Engineer: The target is a cytochrome c oxidase subunit from Pancrustacea, possibly a single domain of it: MSAYKLETAPFDPRFPNQNVTRYCYQSYIDFHRCQKKRGEDFAPCNYFQKVYKSMCPNAWVEKWDEQRDNGTFPGRI

The starting binder is this nanobody: QLQLVETGGGLVKPGGSLRLSCVVSGFSLEDNMMAWVRQAPGKELEWVSTIASFIDSEYYEDSVRGRFTISTDNAKNTLYLQMSSLKPEDTAVYYCARRLYDSTTYEIYYDPWGQGTQVTVSS

Structure prediction before any mutation:
Amino acid sequence: MSAYKLETAPFDPRFPNQNVTRYCYQSYIDFHRCQKKRGEDFAPCNYFQKVYKSMCPNAWVEKWDEQRDNGTFPGRI
Amino acid sequence: QLQLVETGGGLVKPGGSLRLSCVVSGFSLEDNMMAWVRQAPGKELEWVSTIASFIDSEYYEDSVRGRFTISTDNAKNTLYLQMSSLKPEDTAVYYCARRLYDSTTYEIYYDPWGQGTQVTVSS
Repeated sequence: MSAYKLETAPFDPRFPNQNVTRYCYQSYIDFHRCQKKRGEDFAPCNYFQKVYKSMCPNAWVEKWDEQRDNGTFPGRI
Repeated sequence: QLQLVETGGGLVKPGGSLRLSCVVSGFSLEDNMMAWVRQAPGKELEWVSTIASFIDSEYYEDSVRGRFTISTDNAKNTLYLQMSSLKPEDTAVYYCARRLYDSTTYEIYYDPWGQGTQVTVSS
């Protein structure tokens, strides 16, 4: 098969209920887990960054960034 | 050039097991999100499982969770799908593919794909 795109609304098969908030939050977590595990220069982490930057409101990301800096972020990284 | 080659399909009775393999050439599977996707006769493509081995994460479609296991052997650049407790509804052509995301269109897409391997579950 050649290159093929699924023609549906924003959909990640890891989250079949299409909850944008959950997908946004999980992708934010996965990006930071990836950077912690593999380093800031590990290009494959960019997959998760593209997801959360495109799906998450900027205000949520700013809040989560602050929480990580302060040690109060609720997610596991 | 990028190439994915699936093997391991076959005919199996309900309740049986098969292990699918996908040998990857031209890129490192440990640097990419990889997936298994299947197509039953006359049906649309259906996502089965995804692995991001670079963060040790595996994901499954609900109907296969607990029966199928996705894994990699990074030294051999090979992706696997261990299938157990197989049912007739698992009959399909199984493809491996690299999973990508286009942030401008918000689309998940697959490039490249393998040629597929047939799995038939029948009494």

Where does it sit?

Analyst: Binder loops CDR1 and CDR2 meet a largely helical surface around target C34, P44 and F48, while CDR3 reaches from target Y47 to the N-terminal loop. Numbering is sequential along each chain, with no antibody scheme. Structures and outcomes alike are computed rather than measured, with each mutation's effect inferred from a model's assessment of the interface.

Engineer: With the start as the baseline, what does R99I do in CDR3?

Analyst: R99 forms a salt bridge with target D12 and a hydrogen bond to Y47, and lies near R14. Predicted affinity increases, so this variant becomes the baseline. I99 rests against target Y47, and the binder shifts, bringing its S57 into a hydrogen bond with target Q26. Relieving repulsion from R14 may outweigh the lost polar bonds.

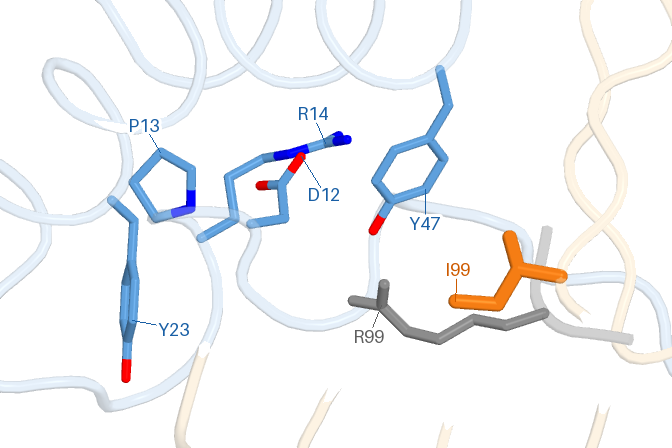
R99I near target D12, R14 and Y47, with the old side chain gray, the new one orange and target residues blue. Only one of the repeated predictions is pictured each time, with dashes for its possible hydrogen bonds; only those that persist from model to model count as bonds in the text.

Engineer: What about Y101M with E107D?

Analyst: In CDR3, Y101 lies against target N46, Y47 and K50, and E107 pairs with target K5. Predicted binding is weaker. M101 keeps the same neighbours, but D107 loses K5 and only grazes target K50. The shorter acid may not reach, though losing the aromatic ring could also matter.

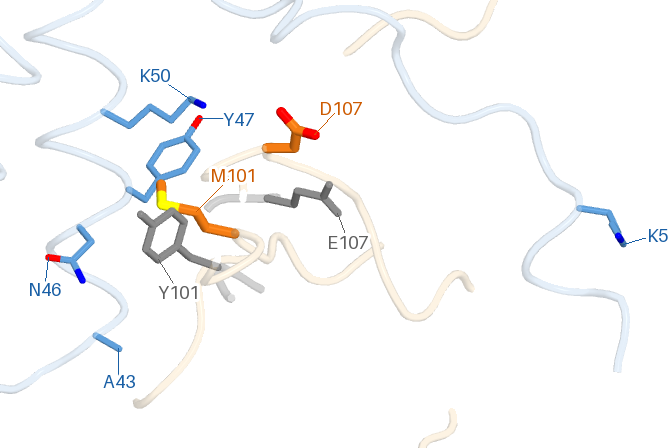
Y101M and E107D with target K5, N46, Y47 and K50.

Engineer: And S57H together with D111K?

Analyst: S57 in CDR2 hydrogen-bonds to target Q26 and D30, while D111 in CDR3 touches target A3. The pair is predicted to be very damaging. K111 still meets A3 and H57 bonds to D30, but binder positions 57, 58 and 59 all lose Q26. Histidine may crowd this stretch, although its effect cannot be separated from the charge reversal.

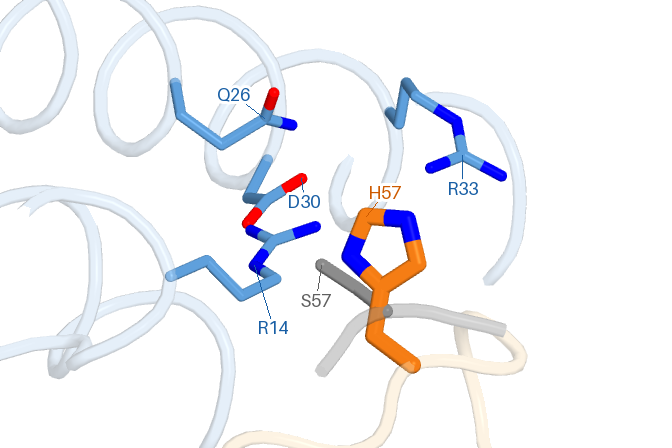
S57H beside target Q26, D30 and R33.

Engineer: How does D31G with F54Y fare?

Analyst: D31 in CDR1 makes a salt bridge with target R38. F54 in CDR2 nestles among target C34, F42, P44 and F48, with a backbone hydrogen bond to K37. Predicted affinity decreases sharply. The model cannot place this variant reliably, so there are no contacts to explain the loss.

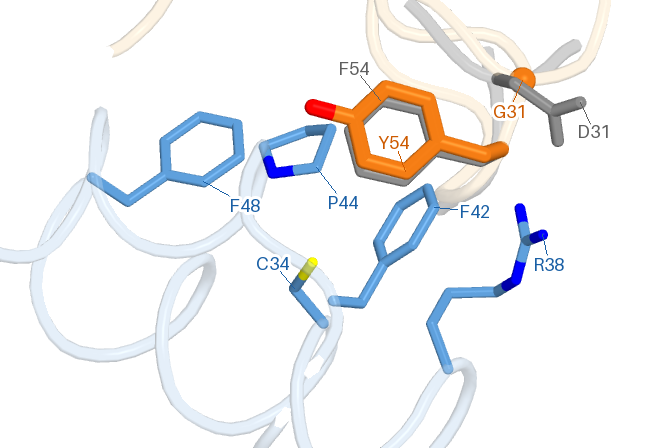
D31G and F54Y near target C34, R38, F42, P44 and F48.

Engineer: What happens with F54D?

Analyst: This replaces the ring in that nonpolar patch with a short acid. Predicted binding is much weaker. D54 keeps the backbone bond to target K37 and gains a salt bridge to R38, but the hydrophobic packing disappears. An ion pair apparently cannot make up for it.

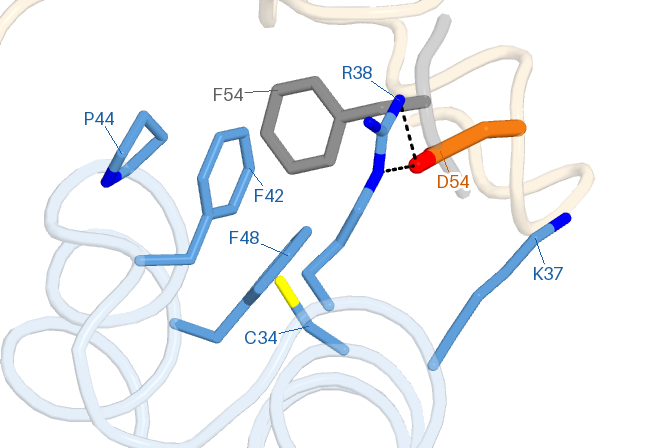
F54D among target C34, K37, R38, F42 and F48.

Engineer: And F54Y on its own?

Analyst: The ring lying against target C34, F42, P44 and F48 gains a hydroxyl. That is predicted to be severely damaging even with binder D31 intact. No dependable pose emerges, but the patch may lack room or a bonding partner for the hydroxyl.

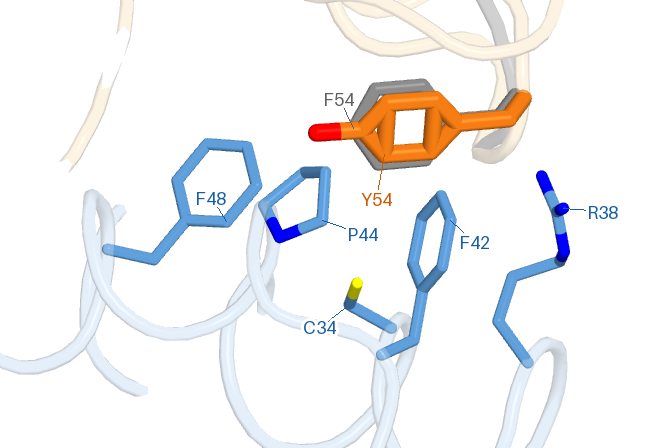
F54Y with target C34, F42, P44 and F48.

Engineer: What does D31M do?

Analyst: It removes the acid that pairs with target R38, and predicted affinity decreases. M31 settles against target F42 and P44, but the binder moves, and its F54 and I55 lose their backbone bonds to target K37 and R33. The new packing seems worth less than the polar contacts it costs.

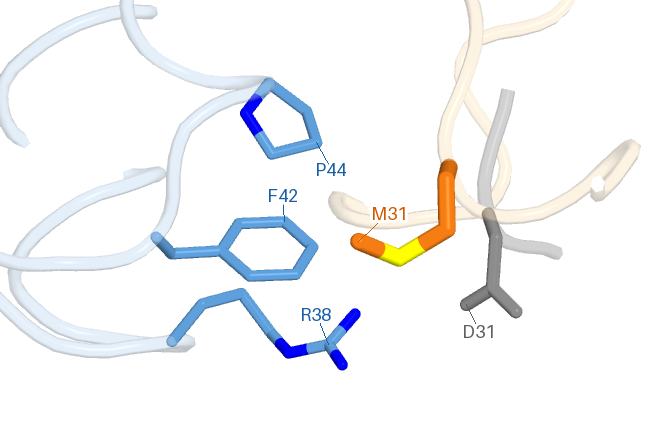
D31M near target R38, F42 and P44.

Engineer: How about Y110F in CDR3?

Analyst: Y110 touches target Y4 and L6 and shares a backbone hydrogen bond with Y4. The mutation is predicted to be tolerated, with essentially no change, and the baseline keeps tyrosine. F110 retains the backbone bond and the L6 contact, suggesting that the hydroxyl contributes little.

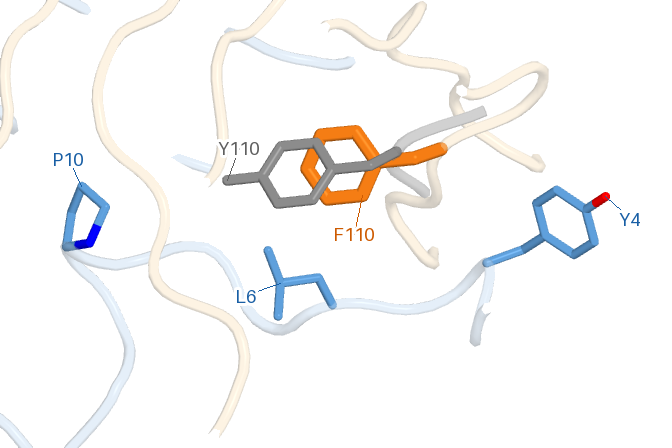
Y110F beside target Y4, L6 and P10.

Engineer: And E107Y?

Analyst: E107 lies along target K5 and forms a salt bridge with it. With tyrosine there, predicted binding is far weaker, and the binder's placement becomes uncertain. Losing the charge pair is a plausible cause, consistent with the variant containing E107D.

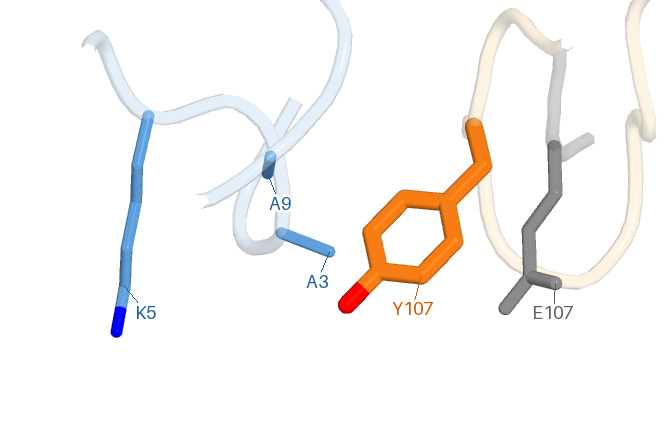
E107Y near target A3, K5 and A9.

Engineer: What does F54M give?

Analyst: A flexible nonpolar chain replaces the ring amid target C34, F42, P44 and F48. Predicted affinity decreases steeply, with no trustworthy pose. Since aspartate and tyrosine also fare badly, the patch probably needs phenylalanine's shape as well as its hydrophobicity.

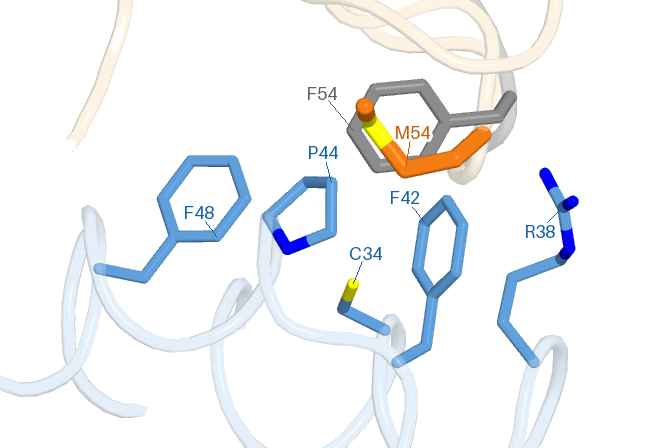
F54M among target C34, F42, P44 and F48.

Engineer: What about I55T, next door?

Analyst: I55 contacts target D30, R33, C34 and F48, with a backbone hydrogen bond to R33. Threonine is predicted to be highly damaging. It keeps that bond and touches C34 and F48, but packing against D30 and R33 goes, as does the bond from binder S57 to target Q26. A smaller, polar side chain likely fills this space poorly.

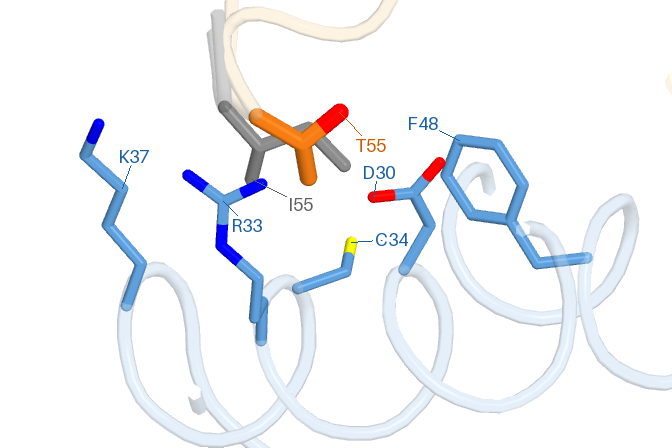
I55T with target D30, R33, C34 and F48.

Engineer: And I55A?

Analyst: The side chain touching those same four target residues shrinks to a methyl group. Predicted binding is again much weaker, and the model finds no convincing arrangement. Alanine adds no polarity, so lost nonpolar bulk is the simplest explanation for both variants.

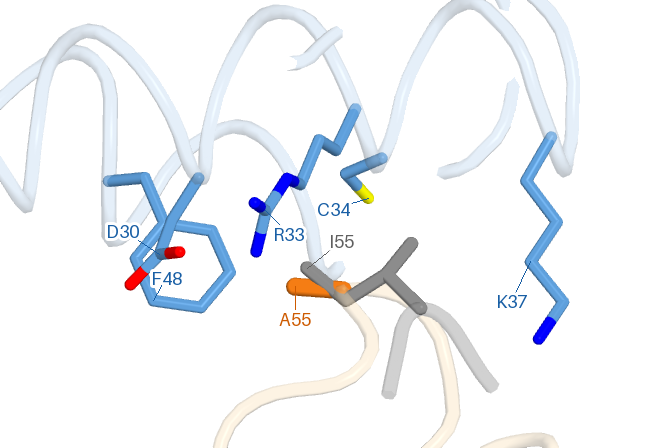
I55A near target D30, R33, C34 and F48.

Engineer: How does E58Q with Y109G compare?

Analyst: E58 in CDR2 has a backbone hydrogen bond to target Q26, and Y109 in CDR3 leans on target K5. Predicted affinity decreases. Q58 makes no lasting contact, G109 just brushes target L6, and binder E107 loses its salt bridge to K5. Y109 may help hold that lysine in place, but neither mutation is seen alone.

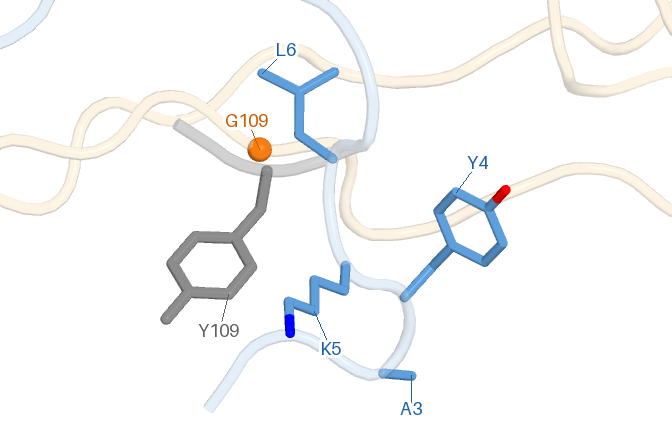
Y109G beside target Y4, K5 and L6.

Engineer: What about S57L?

Analyst: It removes the hydroxyl that bonds to target Q26 and D30. A large decrease in predicted affinity follows. L57 presses against target D30 and F48, while binder I55 and E58 lose their backbone bonds to target R33 and Q26. A bulky nonpolar group probably disturbs the surrounding hydrogen bonds.

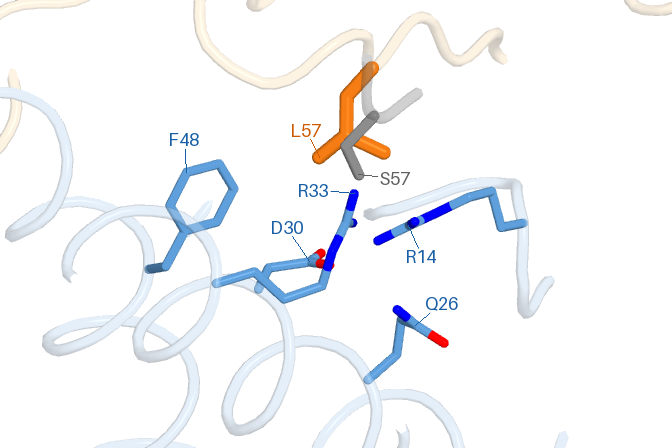
S57L with target Q26, D30, R33 and F48.

Engineer: And S57I combined with Y106R?

Analyst: S57 has those bonds to target Q26 and D30, and Y106 in CDR3 has a backbone bond to target K50. This variant is predicted to be damaging. R106 keeps its bond, but I57 only skims target D30 and R33, and binder I55 and E58 again lose their backbone bonds. That fits a preference for serine, though arginine near a lysine may contribute.

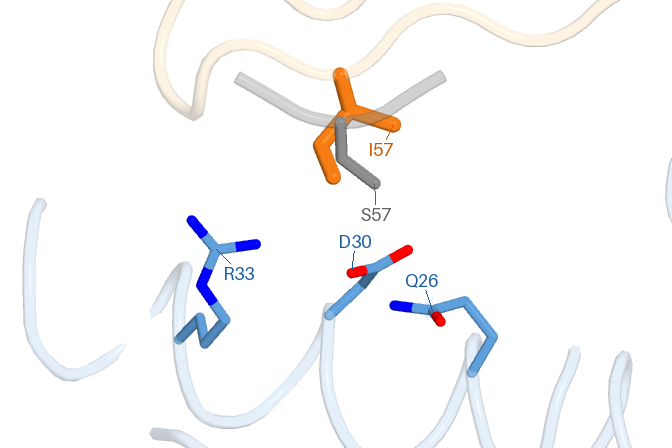
S57I near target Q26, D30 and R33.

Engineer: What do Y106D and Y110N do together?

Analyst: Y106 bonds through the backbone to target K50, while Y110 has its backbone bond to target Y4 and rests on Y4 and L6. The combination is predicted to be advantageous, and both join R99I in the baseline. D106 keeps its bond and adds packing and a salt bridge with K50, while N110 retains only the backbone bond. The new charge pair is a plausible reason, but neither mutation can be credited individually.

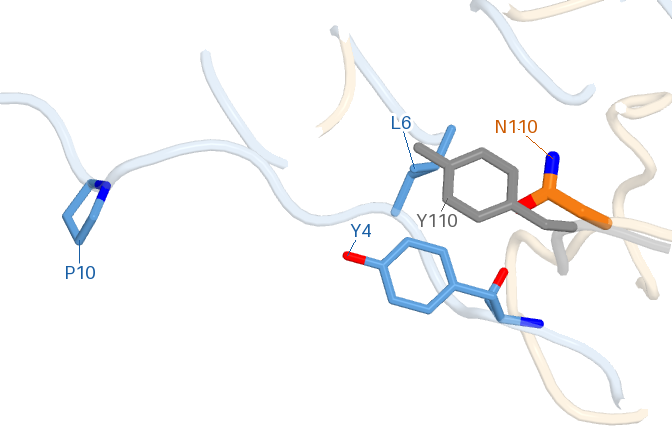
Y110N beside target Y4, L6 and P10.

Engineer: How about M33I in CDR1?

Analyst: M33 sits against target Y47 and F48. Predicted binding is stronger, and the mutation is carried forward. I33 keeps both contacts and adds target P44, which binder F54 gives up. The stiffer, branched side chain may fit this surface more snugly.

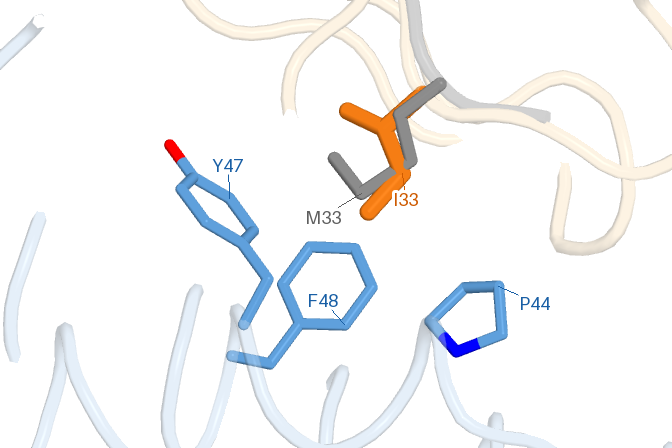
M33I with target P44, Y47 and F48.

Engineer: Which variant ranks highest overall?

Analyst: The one carrying M33I, R99I, Y106D and Y110N. Its interface is modelled with confidence, and its predicted binding is far stronger than the start's. Its sequence is: QLQLVETGGGLVKPGGSLRLSCVVSGFSLEDNIMAWVRQAPGKELEWVSTIASFIDSEYYEDSVRGRFTISTDNAKNTLYLQMSSLKPEDTAVYYCARILYDSTTDEIYNDPWGQGTQVTVSS

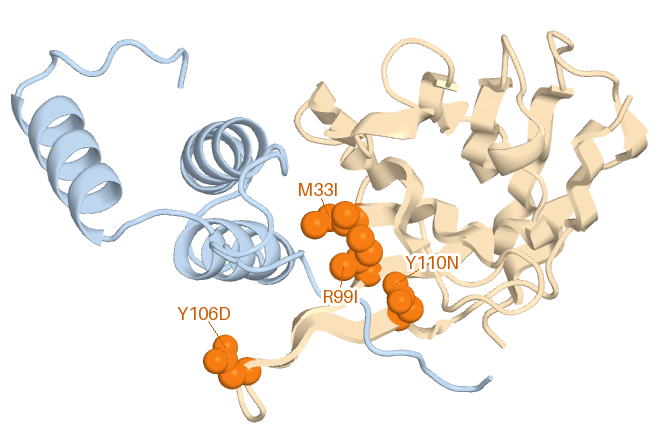
The final complex, with the target pale blue, the binder pale orange and the side chains that differ from the start as orange spheres.

Engineer: So what does this target want from a binder?

Analyst: The predictions favor a closely fitted hydrophobic core, with binder F54 and I55 against target C34 and F48, and binder I33 and I99 against target Y47. Beside it they favor a small polar side chain, binder S57, bonding to target Q26 and D30. Around the edge they favor acids facing basic residues: binder D31, D106 and E107 opposite target R38, K50 and K5, respectively. Binder position 110 appears more permissive.

They disfavor tyrosine, methionine or aspartate at binder position 54, smaller side chains at 55, bulk at 57, losing the salt bridges at 31 or 107, and arginine at 99, near target R14. In these models, a new contact is a poor trade when it disrupts the packing and hydrogen bonds of CDR2.